# Reading a minibinder interface on a GIY-YIG protein

The target, a GIY-YIG domain-containing protein from Thermococci: MKGSYFLVILLENDKVIRTKAREFPLKAGYYVYVGSAMNSLEKRVERHFREDKKLHWHIDYLLKEAELLRAYLIPSEERLEERLSLEVSKFGEPVEGFGAGDVRVSTNLYRFEEEPDKILVGVLTRLGLSWKTVKSAEEILE

The starting 78-residue minibinder: QEAVERINREFRREAARLGPDAQFYFAQAANNVKWDFVRAARRRGSPPSREELEALRATFRKLLEQAERLQQQQQQQQ

In silico complex, binder last:
């Protein structure tokens, strides 16, 4: 199916995330990554849960150093990634330049001091969107 | 499909009267039930029957009642 997703990530210690072109100094905390998959939302999110994968996106490098706690799958025929990122940006501390190549926002990654799930559900509810929360690749197809 | 969304919106309006934790509980639980309901209808290849929609309403009602009890329990613990 087509759609967008949130990844809820725990970084337990301060780290510098080094990609091929950039370095991102990140403080310990909770992170929300906003992404899209207009071919297969299920396969894209499943890939994020896998440990053994080629590193392509900034998010791949972060996930090597942090724990992916859960994902929100948000089906949509429209591209909502930019709108969702803008909504999340109202509440989280932005990580400038992370993953934001083709969108009108400066970043797709936001830091929170506490678990962000109430904020995320509030955004999705306010926008009238449906979602599924999964904690593992196995839950995607349930 | 429009019937499912109408039912969902009806119960979300009722849940909006609750505190944030109870609203969060209801929104997550109701969304999971709705997701499974729609997915099951797609696998069958047919729209939901009236009986199935009434069962969905009953399920949402139970979830709302659980959210109300959660809120009441929190108030007693403060």
């Amino acid at each position: 199916m087509k759609g967008s997703y949130f990844l809820v990530i725990l970084l337990e210690n301060d780290k510098v995330i080094r990609t091929k072109a950039r370095e991102f100094p990140l403080k310990a905390g909770y992170y929300v990554y906003v992404g899209s998959a207009m071919n297969s939302l299920e396969k894209r999110v499943e890939r994020h849960f896998r440990e053994d994968k080629k590193l392509h996106w900034h998010i791949d490098y972060l996930l090597k150093e942090a724990e992916l706690l859960r994902a929100y799958l948000i089906p949509s025929e429209e591209r909502l990634e930019e709108r969702l990122s803008l909504e999340v940006s109202k509440f989280g501390e932005p990580v400038e330049g992370f993953g934001a190549g083709d969108v009108r926002v400066s970043t797709n990654l936001y830091r929170f001091e506490e678990e962000p799930d109430k904020i995320l559900v509030g955004v999705l509810t306010r926008l009238g969107l449906s979602w599924k929360t999964v904690k593992s690749a196995e839950e995607i197809l349930e | 499909q429009e019937a499912v969304e109408r039912i969902n919106r009806e119960f979300r309006r009722e849940a909006a009267r609750l505190g944030p934790d109870a609203q969060f509980y209801f929104a997550q639980a109701a969304n999971n039930v709705k997701w499974d309901f729609v997915r099951a209808a797609r696998r069958r290849g047919s729209p939901p029957s009236r009986e199935e929609l009434e069962a969905l309403r009953a399920t949402f009602r139970k979830l709302l009642e659980q959210a109300e009890r959660l809120q009441q329990q929190q108030q007693q613990q403060q």

The target's site spans helical residues Asp117, Lys118, Val121, Thr125, Ile140 and Leu141, strand residues Tyr72, Leu73, Pro75, Lys132 and Thr133, and loop residues Met1, Ser130, Trp131 and Glu142. All structures here are computer models, and all binding effects are predicted from them, not measured.

Every substitution is made in the binder and judged against the current lead, initially the starting design, which has no reliable modelled pose.

## Phe24 to Met, Arg39 to Lys

Q: What follows from a flexible side chain at 24 and a different cation at 39, both in helix 2?

A: The design is predicted to bind worse. Neither version docks reliably, so contacts cannot say why.

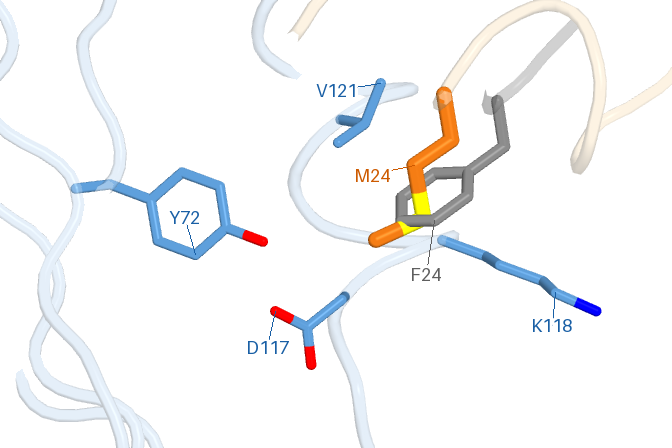
Phe24 to Met near target Tyr72, Asp117, Lys118 and Val121, with the old side chain gray, the new orange and target residues blue. The close-ups each come from a single predicted structure, whose polar contacts are dashed; the text goes by what most predictions agree on, which may be fewer bonds.

## Phe24 to Leu, Asp36 to Gln

Q: What about leucine at 24, with a neutral amide at 36 in the same helix?

A: This pair is predicted to be damaging. The pose remains uncertain, and neither substitution can be singled out.

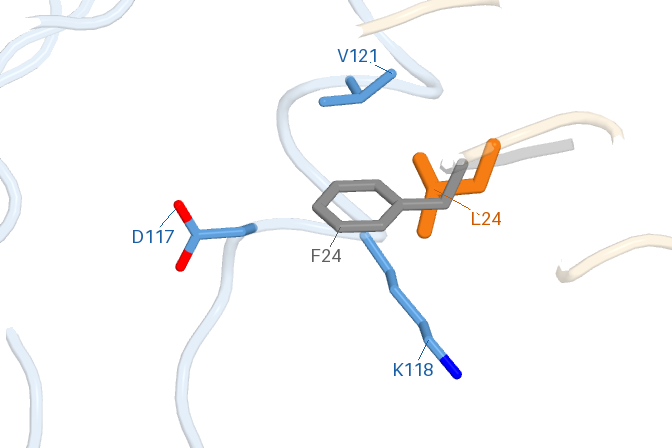
Phe24 to Leu near target Asp117, Lys118 and Val121.

## Asp36 to Asn

Q: Does removing this charge while keeping the shape matter?

A: It is predicted to make no real difference. There is still no dependable interface to interpret, and the starting design stays.

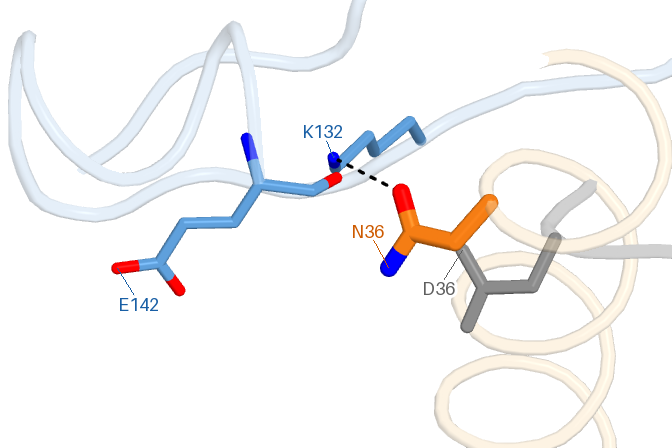
Asp36 to Asn near target Lys132 and Glu142.

## Asn31 to Gln, Trp35 to Phe

Q: How does helix 2 fare with a longer amide and a smaller aromatic?

A: The design is predicted to bind far better and becomes the current lead. A defined pose appears: Gln31 hydrogen-bonds to target Ser130 and rests against Trp131, while Phe35 nestles among target Met1, Pro75, Trp131 and Lys132. Extra reach and a more compact ring may both help, but their effects are not separated.

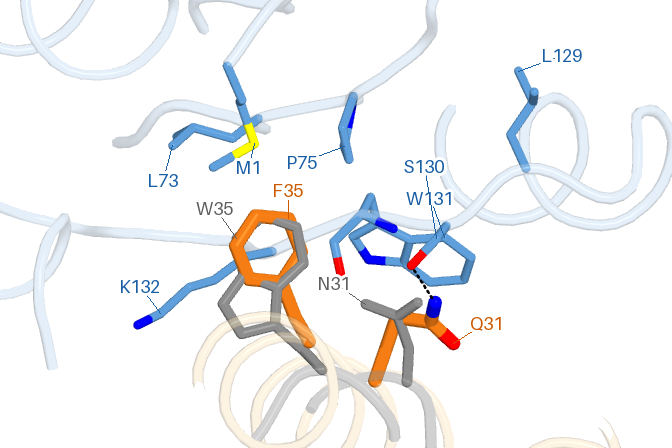
Trp35 to Phe and Asn31 to Gln near target Met1, Pro75, Ser130, Trp131 and Lys132.

## Phe24 to Glu, Gln28 to Ile

Q: What if position 24 turns acidic and position 28, one turn along, turns nonpolar?

A: The prediction is much worse binding, with no reliable pose. Phe24 had lain against target Asp117, Lys118 and Val121, and Gln28 had hydrogen-bonded to Tyr72, Trp131 and Thr133. Glutamate offers less nonpolar surface and isoleucine's side chain cannot make those bonds, so either could be responsible.

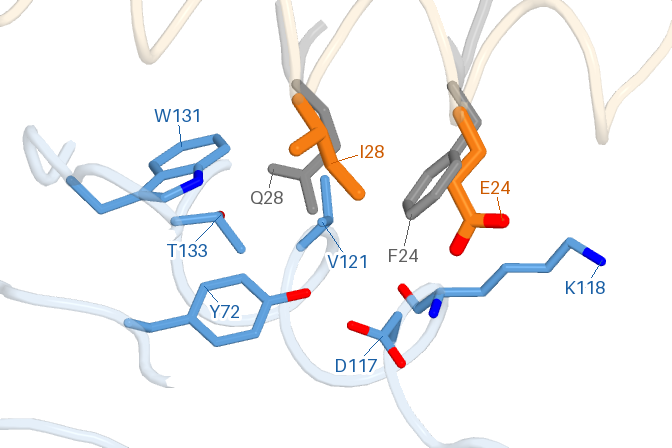
Gln28 to Ile and Phe24 to Glu near target Tyr72, Asp117, Lys118, Val121, Trp131 and Thr133.

## Phe35 to Val, Arg39 to Lys

Q: Can valine and lysine stand in at these positions?

A: Together they are predicted to be severely damaging, and the pose dissolves. Valine probably underfills the space Phe35 occupied. Arg39, despite the nearby positive charge of target Lys132, had touched Leu141 and hydrogen-bonded to the backbone of Ile140 and Glu142, a bridge lysine may struggle to reproduce.

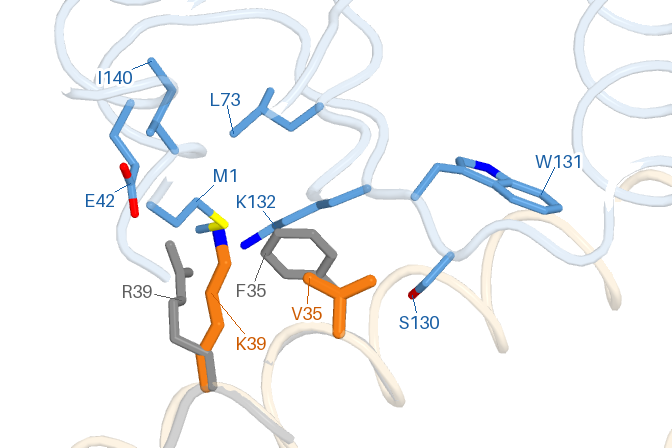
Phe35 to Val and Arg39 to Lys, laid onto the earlier pose near target Met1, Trp131, Lys132 and Ile140.

## Phe35 to Ile

Q: How does a branched hydrophobic residue do here on its own?

A: Far worse binding is predicted, again without a settled pose. Hydrophobicity alone seems insufficient: the patch around target Pro75 and Trp131 apparently suits a flat phenyl ring.

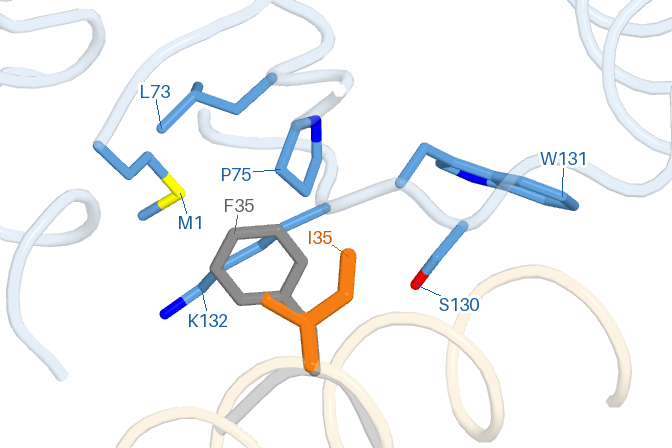
Phe35 to Ile, laid onto the earlier pose near target Met1, Pro75, Trp131 and Lys132.

## Asp36 to Asn with Gln31 and Phe35

Q: What does this substitution do in a docked binder?

A: Here it is predicted to be damaging. Asp36's salt bridge and packing with target Lys132 give way to hydrogen bonds with Lys132 and the Glu142 backbone, and binder Gln28 loses touch with Val121. The exchange may be a poor one in this particular design.

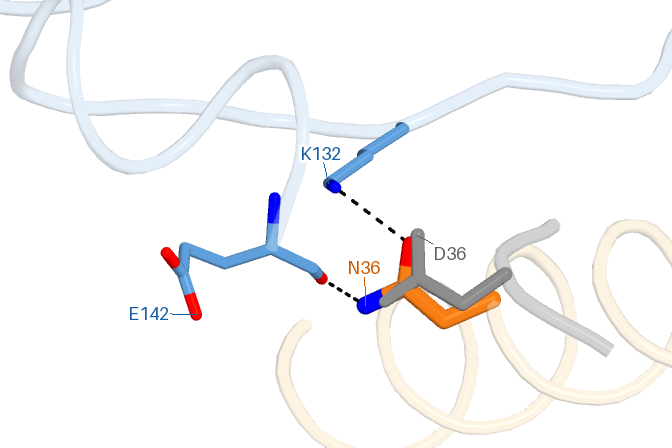
Asp36 to Asn beside target Lys132 and Glu142.

## Ala27 to Leu

Q: What does a larger nonpolar side chain do at this helix 2 position?

A: It is predicted to be advantageous, and the current lead now carries it. Alanine made no lasting contact, whereas leucine reaches target Val121 and Trp131, plausibly burying more hydrophobic surface.

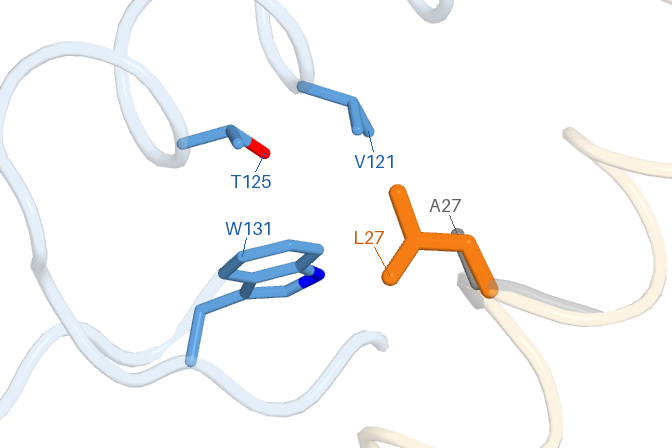
Ala27 to Leu near target Val121, Thr125 and Trp131.

## Arg12 to Ile

Q: What happens when a charge in helix 1 becomes a hydrophobic residue?

A: Predicted binding improves, so Ile12 is kept. Neither residue contacts the target consistently here. Binder Gln28 gains packing against target Tyr72 while Leu27 loses Trp131, which leaves the benefit without a clear explanation.

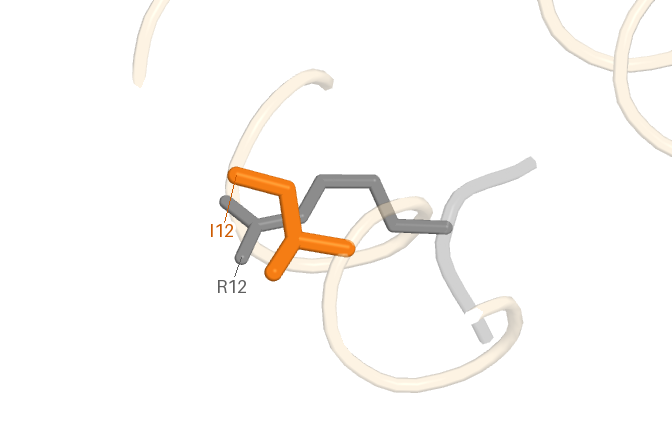
Arg12 to Ile, with no target residue close enough to draw.

## Asp36 to Asn with Leu27 and Ile12

Q: How does asparagine fare in this background?

A: It is predicted to be tolerated, with no clear gain, so Asp36 stays. Hydrogen bonds to target Lys132 and the Glu142 backbone again replace the salt bridge. This time binder Leu27 picks up target Trp131 and Arg39 picks up Leu141, suggesting that the charge's value depends on the surrounding fit.

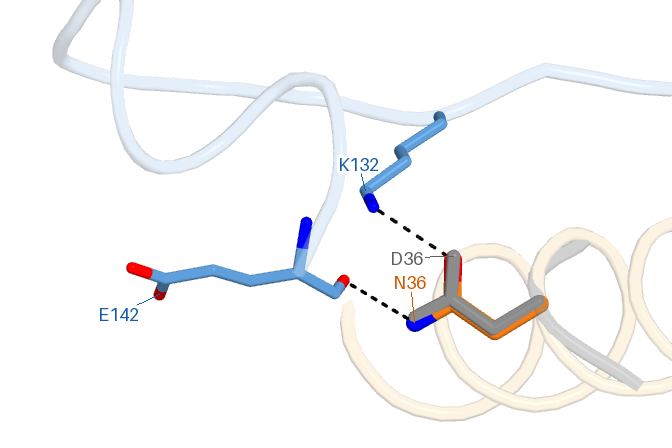
Asp36 to Asn next to target Lys132 and Glu142.

## Asp36 to Pro, Arg43 to Ala

Q: What comes of proline at 36 and a trimmed side chain further along helix 2?

A: The design is predicted to bind much worse. The salt bridge to target Lys132 disappears and Pro36 only grazes Glu142, which Arg43 had brushed and Ala43 misses. Binder Asn32 also loses Lys132, though Arg39 gains a hydrogen bond to the Leu141 backbone. Since asparagine is tolerated, helix distortion by proline seems likelier than charge loss alone, but Ala43 may contribute.

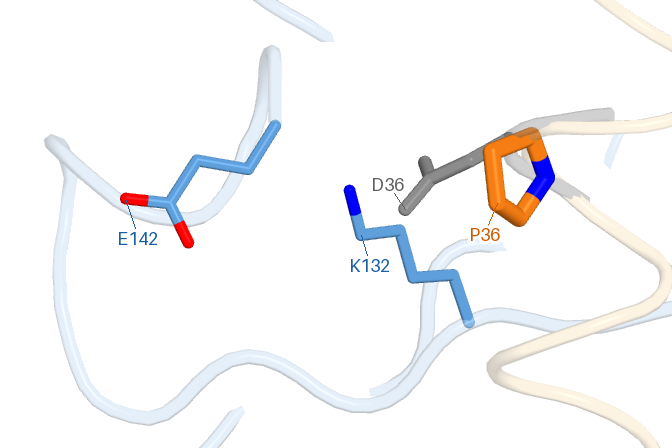
Asp36 to Pro near target Lys132 and Glu142.

## Leu27 to Met, Asn32 to Met

Q: How do two methionines suit the middle of helix 2?

A: They are predicted to be highly damaging, leaving no trustworthy pose. Leu27 had touched target Val121, while Asn32 had lain against Lys132 and Thr133 and hydrogen-bonded to the Thr133 backbone. Methionine is a poor substitute for that amide, although either change could be the cause.

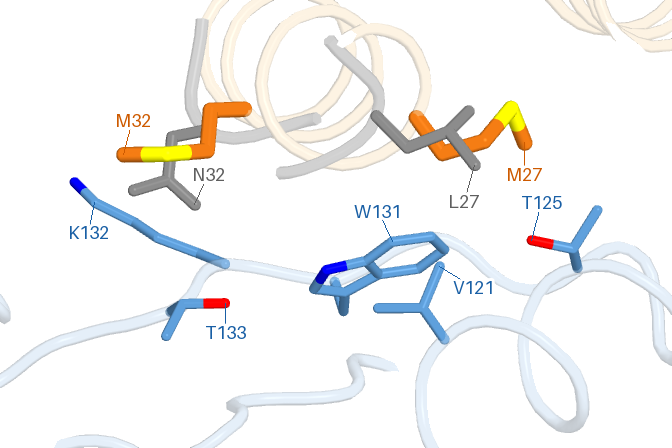
Leu27 to Met and Asn32 to Met near target Val121, Trp131, Lys132 and Thr133.

## Pro20 to Glu

Q: What does an acid do early in helix 2?

A: The predicted effect is neutral, and Pro20 remains. Proline only skims target Lys118. Glutamate sits against it more fully but forms no salt bridge, perhaps explaining why little changes.

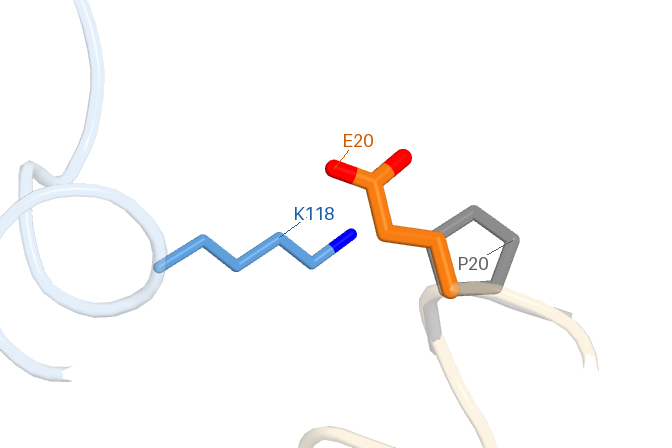
Pro20 to Glu beside target Lys118.

## Phe35 to Glu

Q: With target Lys132 nearby, how does an acid serve at 35?

A: Predicted binding is far worse, and the binder no longer docks reliably. Phe35 had contacted target Met1, Leu73, Pro75, Trp131 and Lys132. Glutamate, like valine and isoleucine, lacks the ring, and it would also bring charge into largely nonpolar surroundings.

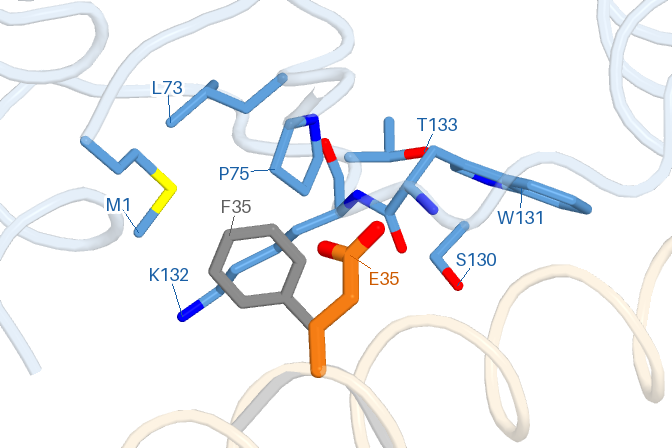
Phe35 to Glu, laid onto the earlier pose near target Met1, Leu73, Pro75, Trp131 and Lys132.

## Gln1 to Met, Ala29 to Arg

Q: What do substitutions at the binder's N-terminus and within helix 2 bring?

A: The pair is predicted to be advantageous and is carried forward. Neither position holds a target contact before or after. Binder Gln28 trades packing against target Val121 for Thr133, but the contacts do not explain the gain.

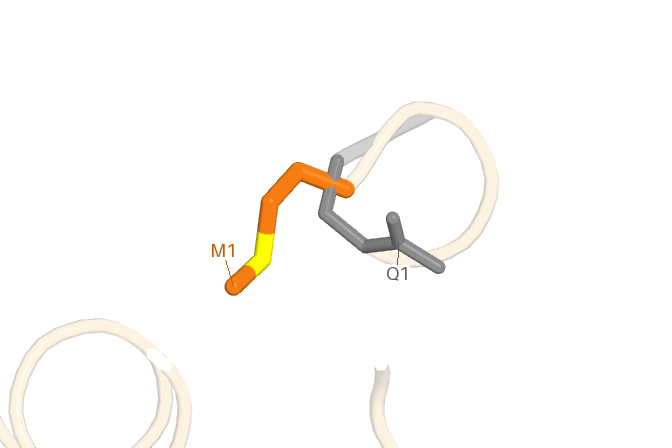
Gln1 to Met, with no target residue close enough to draw.

## What this target wants

The best design overall, predicted to bind far better than the start: MEAVERINREFIREAARLGPDAQFYFLQRAQNVKFDFVRAARRRGSPPSREELEALRATFRKLLEQAERLQQQQQQQQ

It carries Met1, Ile12, Leu27, Arg29, Gln31 and Phe35.

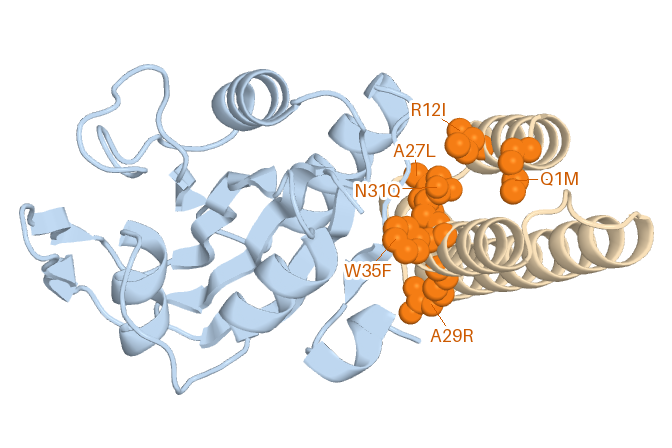
The final complex, with the target pale blue, the binder pale orange and side chains that differ from the start as orange spheres.

The predictions favor an interface carried by binder helix 2, with Phe35 against target Met1, Pro75, Trp131 and Lys132. Nonpolar Phe24 and Leu27 cover target Val121, and in the final model helix 1's Ile12 reaches Thr125.

Amides suit the middle: binder Gln28 hydrogen-bonds to target Tyr72, Trp131 and Thr133, Asn32 to the Thr133 backbone, and Gln31 lies against Trp131. Around them, binder Asp21 pairs with target Lys118, Asp36 pairs with Lys132, Lys34 bonds to Ser130, and Arg39 holds the backbone of Ile140 and Glu142.

The predictions argue most clearly against branched or acidic replacements for Phe35. On the weaker evidence of paired substitutions, they also disfavor replacing Phe24 or Arg39, making position 28 or 32 nonpolar, and putting proline at 36.